# A nanobody against a Paenibacillus phosphosulfolactate phosphatase

The surface this nanobody covers is a patch of short helical segments bordered by a loop near the target's C terminus. The target is a probable 2-phosphosulfolactate phosphatase from Paenibacillus. All structures and binding outcomes here are predictions, with no experimental affinity data behind them.

Target sequence: MQVDVIASVNEARAIELANRTVIVIDVLRATSTIITALAHGASGILPVETVQQAKQAARDGDITGGERNCKKIPGFDAGNSPFEYMGESVYGKRVVLTTSNGTRAIHKASKADVILAGAFLNASECARTAYQLRKDIAVLCAGTQDEFAFEDALCAGLIVAELFRLGRQEQEMRTNDLGSILVSAYRHHEGAIPEALLACSGGMRLAKLGYANDVEYCAGIDTVSVVPVWVQQMMLPFAT

Starting nanobody: EVQLVESGGGLVQAGGSLRLSCVASGITLENNNLAWYRQPPGNERDWVATIANGVIVFADSVKGRFTVSRDNAKNTLYLQMNSLEPEDTATYYCWDARHRIWGQGTLVTVSS

Numbering runs sequentially along each chain, with no antibody scheme. At the start, the binder's CDR2 and framework W47 lie across the target's helical face, around F83, M86 and Y217, while CDR1 and CDR3 meet the target loop from D222 to S225. Mutations are always in the binder, and the contacts they make are always with target residues.

## The target loop and its neighbouring helices

The first design changes R to G at position 100, a CDR3 residue that only grazes S225, V226 and F238. What this does to predicted binding, relative to the starting design, is reduce it sharply, and no reliable pose emerges. Such light contacts do not explain the loss, though glycine may leave CDR3 too flexible.

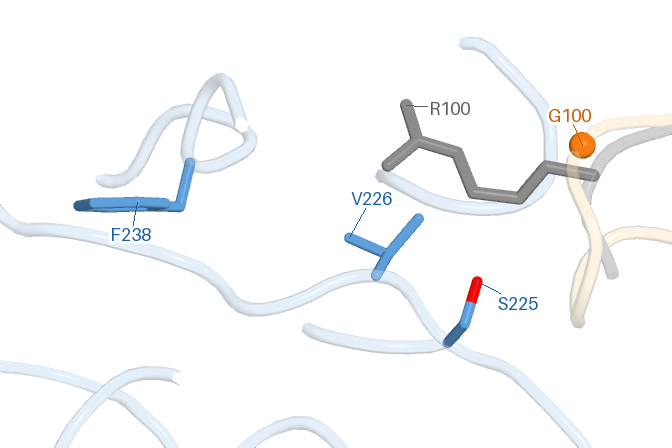
R to G at position 100, overlaid on the earlier pose near S225, V226 and F238, with the old side chain gray, the new one orange and target residues blue. Throughout, dashed lines are the polar contacts of just the one model drawn; only those that persist from model to model count as bonds in the text.

Next come N to P at position 33, T to L at 50 and A to G at 97. N33, in CDR1, hydrogen-bonds to Y217, rests against it and V224, and pairs its backbone with that of T223. T50, in CDR2, sits against H40 and M86 and hydrogen-bonds to the M86 backbone, while A97, in CDR3, touches V224. Modelling suggests far poorer binding, with no dependable placement. Proline lacks a backbone NH and could spoil the pairing with T223, but the mutations cannot be separated.

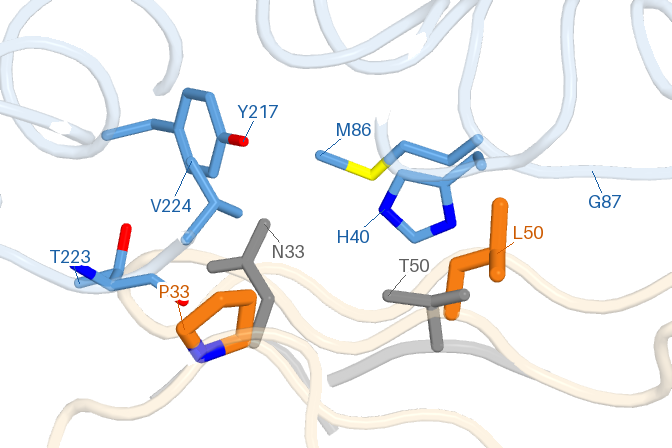
N to P at position 33 and T to L at 50, overlaid on the earlier pose beside H40, M86, Y217 and T223.

N to R at position 33, on its own, replaces the side chain lying between Y217 and V224. So, this variant versus the running best: it is predicted to bind much more weakly, and its pose is uncertain. A long, charged side chain is probably hard to accommodate in that partly enclosed space.

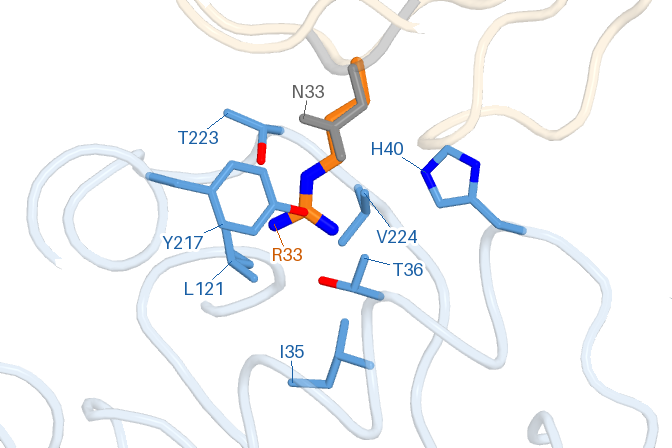
N to R at position 33, overlaid on the earlier pose among H40, Y217, T223 and V224.

Another design combines N to D at position 32, T to W at 50 and N to L at 53. N32 brushes D222 and T223, T50 meets H40 and M86, and N53, in CDR2, touches Y217 and hydrogen-bonds to the E216 backbone. Together they make predicted binding far weaker, leaving no convincing complex. Tryptophan may be too big for the T50 site, and the aspartate could repel D222, but neither is tested alone.

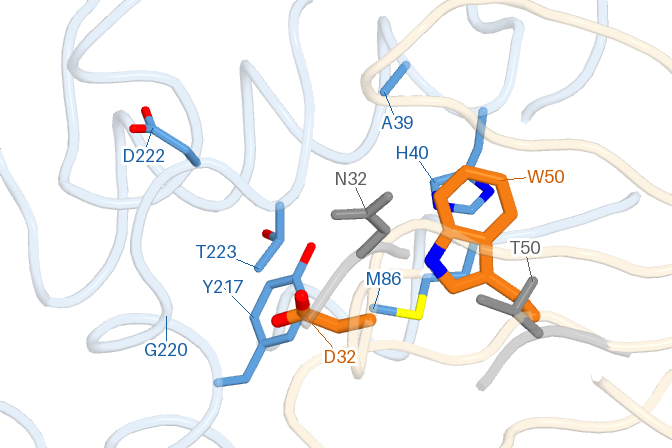
T to W at position 50 and N to D at 32, overlaid on the earlier pose near H40, M86, D222 and T223.

Now take V to F at position 55 with R to K at 98. V55, in CDR2, lies against F83 and N213. R98, in CDR3, rests on D222, hydrogen-bonds to its backbone and uses its own backbone to bond with S225. Predicted binding under this pair is improved, and the design becomes the running best. F55 keeps the valine's partners and reaches E216, while K98 keeps the hydrogen bonds and adds contact with T223 and V224. N53 slips off Y217. Broader packing at either mutated site could account for the gain.

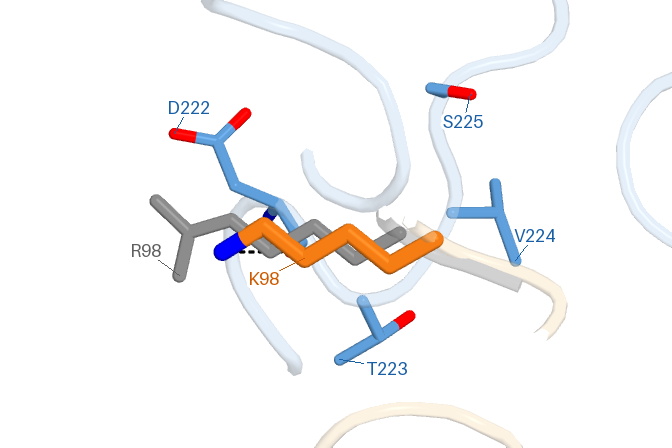
R to K at position 98, beside D222, T223, V224 and S225.

## The surface around M86 and Y217

A to V at position 52 alters a CDR2 residue tucked against M86 and Y217. What the variant does to computed binding, relative to the running best, is cut it severely, with no trustworthy pose. With these neighbours, at least, there seems to be no room for a branched side chain.

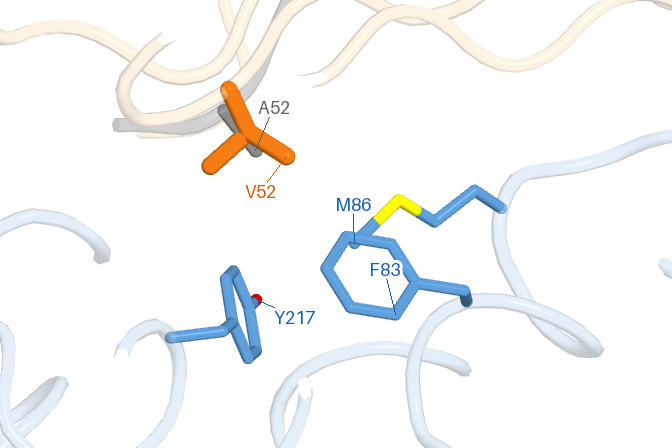
A to V at position 52, near F83, M86 and Y217.

N to R at position 33 returns, with F to T at 55. In the running best, N33 hydrogen-bonds to both H40 and Y217 and keeps its contacts with T223 and V224, while F55 covers F83, N213 and E216. The calculation suggests much poorer binding and gives no settled pose. R33 was already damaging alone, so we learn little about T55.

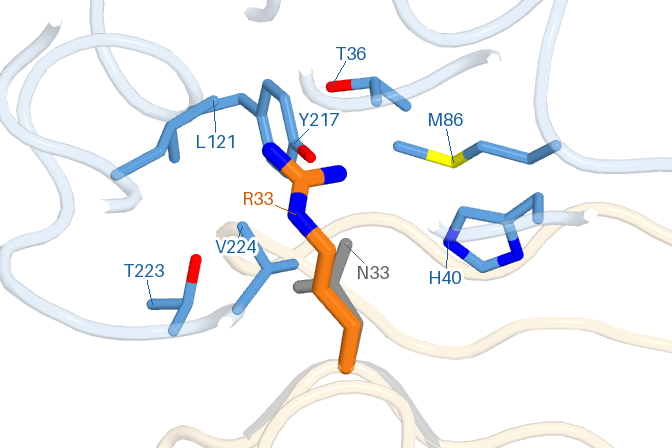
N to R at position 33, overlaid on the earlier pose near H40, M86, Y217 and V224.

A to S at position 97 adds a hydroxyl to a residue in light contact with A39, V224 and S225. Against the running best, this variant is expected to bind far more weakly, and it cannot be placed with confidence. The contacts offer little explanation, though the hydroxyl may be buried without a partner.

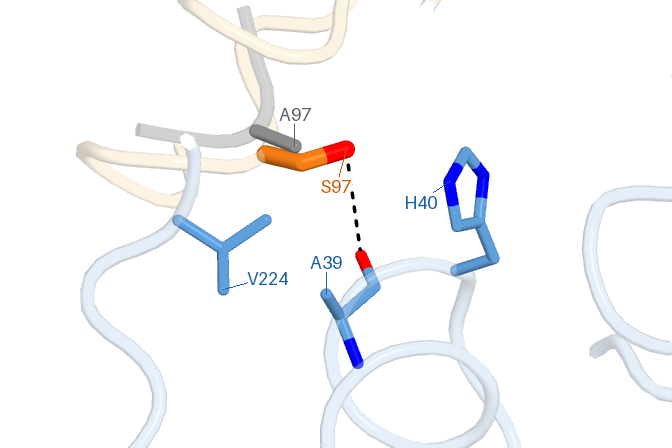
A to S at position 97, near A39, H40 and V224.

The next design has N to S at position 33, F to L at 55 and R to V at 100. N33 bridges H40 and Y217, F55 spans F83, N213 and E216, and R100 skims S225, P237 and F238. These mutations make predicted binding much weaker, with no clear pose. Each shortens a side chain, so lost reach is a plausible cause, but I cannot say at which position.

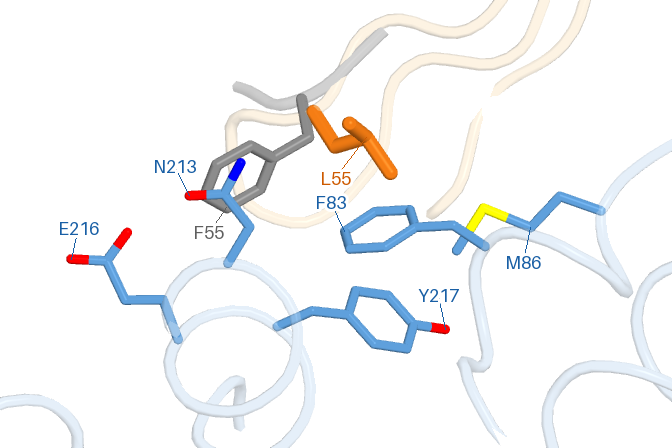
F to L at position 55, overlaid on the earlier pose beside F83, N213, E216 and Y217.

## The E216 helix and the A39 side

G to R at position 54 puts a side chain on a CDR2 residue with no steady target contact. Predicted binding under this mutation is greatly improved, and it joins F55 and K98 in the running best. R54 forms a salt bridge with E216 and hydrogen-bonds to N213, and neighbouring F55 now touches Y217 too. The likely reason is that a long, positive side chain reaches an acidic partner that glycine could not use.

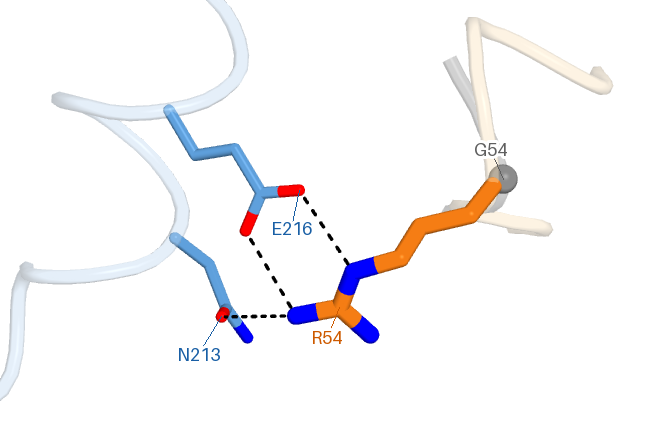
G to R at position 54, with N213 and E216.

A to V at position 52 is then paired with A to G at 97. A52 sits against M86 and Y217, and A97 lightly touches A39, H40 and V224. What the pair does to modelled binding is reduce it greatly. V52 trades M86 for T223, and G97 makes a backbone hydrogen bond with S225. Some packing appears elsewhere, but the binder's T50, W95 and K98 lose their hydrogen bonds to the backbones of M86, A39 and D222. The binder seems to shift at a net cost, which I cannot assign to either mutation.

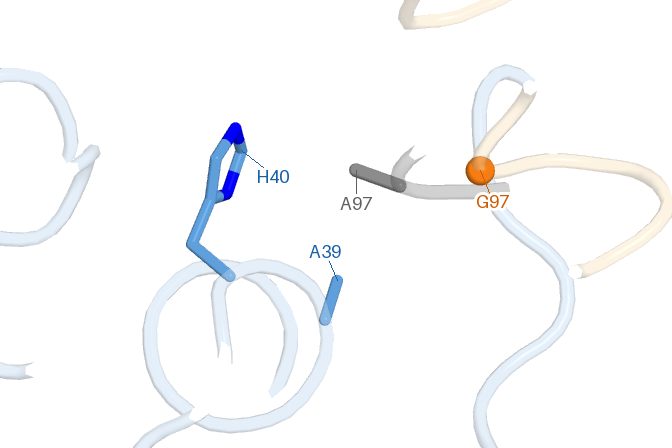
A to G at position 97, near A39 and H40.

Next are N to L at position 32, T to V at 50 and W to T at 95. N32 grazes T223, T50 still engages H40 and M86, and W95, in CDR3, hydrogen-bonds to the A39 backbone. The prediction is far poorer binding, without a credible pose. Valine lacks threonine's hydroxyl and threonine lacks tryptophan's reach, so either could forfeit a hydrogen bond.

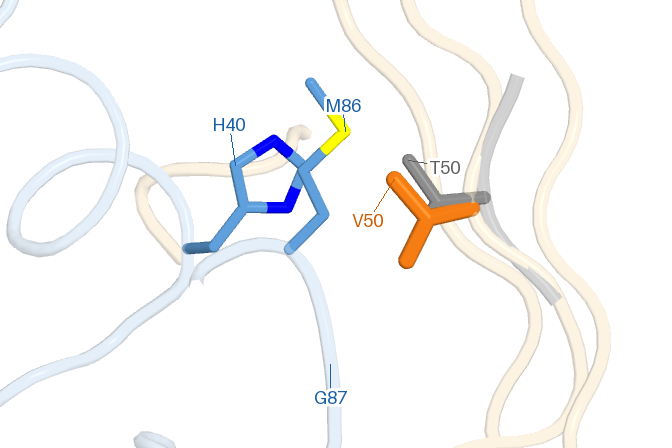
T to V at position 50, overlaid on the earlier pose beside H40, M86 and G87.

## From the H40 pocket across to F83

N to L at position 33 replaces the amide that hydrogen-bonds to H40 and Y217. So, this variant versus the running best: they are predicted to bind about the same, and the mutation is not kept. L33 nestles among H40, Y217, T223 and V224 and preserves the backbone pairing with T223. The binder's T50 switches its hydrogen bond from M86 to H40, R45 meets Y91 and V57 meets F83, while A52 leaves M86 and K98 leaves V224. Hydrophobic packing apparently offsets the lost polar contacts.

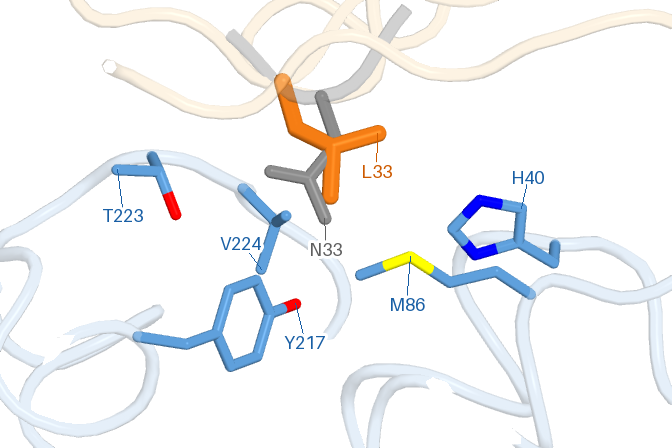
N to L at position 33, among H40, M86, Y217, T223 and V224.

Another design takes N to L at position 33, A to V at 52 and N to L at 53. N33 has its bonds to H40 and Y217, A52 lies on M86 and Y217, and N53 now only brushes E216. The combination makes predicted binding stronger, and all three mutations enter the running best. L33 contacts H40 and V224 and still pairs with T223, V52 touches Y217 and T223, and L53 also rests on T223. The binder's T50, R45 and V57 rearrange as with L33 alone, and W47 gives up E88 and its hydrogen bond to M86.

Both earlier designs carrying V52 fared badly, and L33 alone was neutral. My reading is that these residues work as a hydrophobic cluster around T223, although the share due to L53 is unknown.

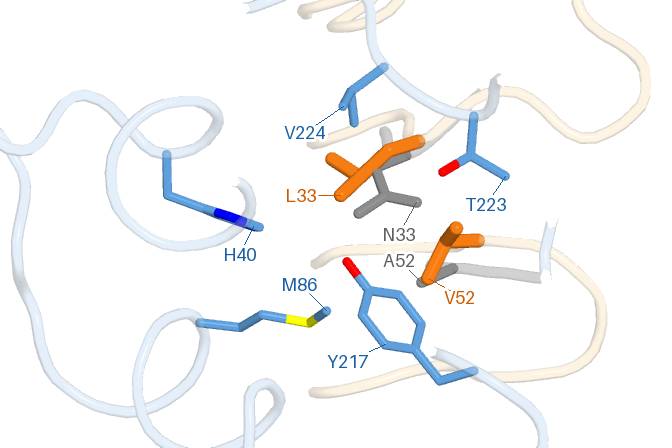
N to L at position 33 and A to V at 52, near H40, Y217, T223 and V224.

F to D at position 55 replaces the ring lying across F83, N213, E216 and Y217. Predicted binding under this mutation is severely impaired, and no reliable pose remains. Aspartate probably gives up the nonpolar packing while putting a negative charge beside E216.

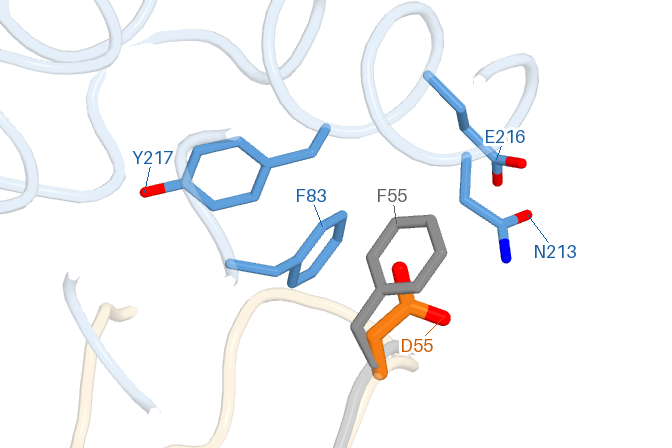
F to D at position 55, overlaid on the earlier pose beside F83, N213, E216 and Y217.

## What this surface wants

The best design overall carries L33, V52, L53, R54, F55 and K98. Its interface is modelled with confidence, and it is predicted to bind far better than the start.

Final nanobody: EVQLVESGGGLVQAGGSLRLSCVASGITLENNLLAWYRQPPGNERDWVATIVLRFIVFADSVKGRFTVSRDNAKNTLYLQMNSLEPEDTATYYCWDAKHRIWGQGTLVTVSS

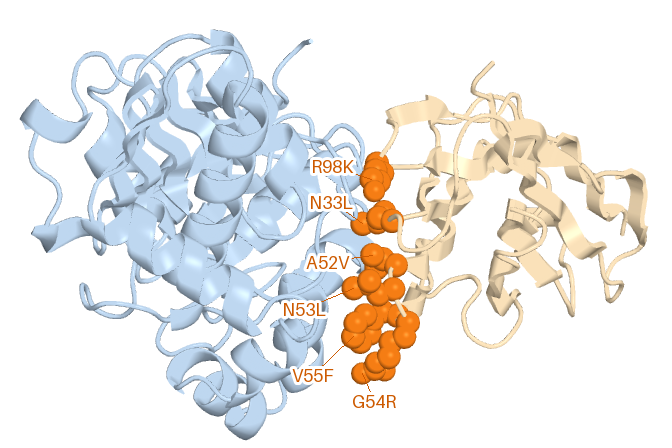
The final complex, with the target pale blue, the binder pale orange and side chains that differ from the start as orange spheres.

The predictions most clearly favor arginine at binder position 54, facing the target's E216 and N213. Beside it they favor a nonpolar residue at 55, with phenylalanine covering F83 and Y217. Position 33 takes asparagine or leucine, with its backbone paired to T223, and valine at 52 is favored only in the company of L33 and L53.

Along the target loop, the favored arrangement keeps a small alanine at 97 against V224, lysine at 98 bonding to the D222 backbone, and arginine at 100, which ends up hydrogen-bonded to S225. Binder T50 and W95 hydrogen-bond to H40 and A39, though neither was mutated alone. From the framework, W47 covers M86 and G87, while Y37, R45 and W102 gather around Y91.

The substitutions to avoid, on these predictions, are arginine at 33, aspartate at 55, serine at 97, glycine at 100, and valine at 52 without its hydrophobic neighbours.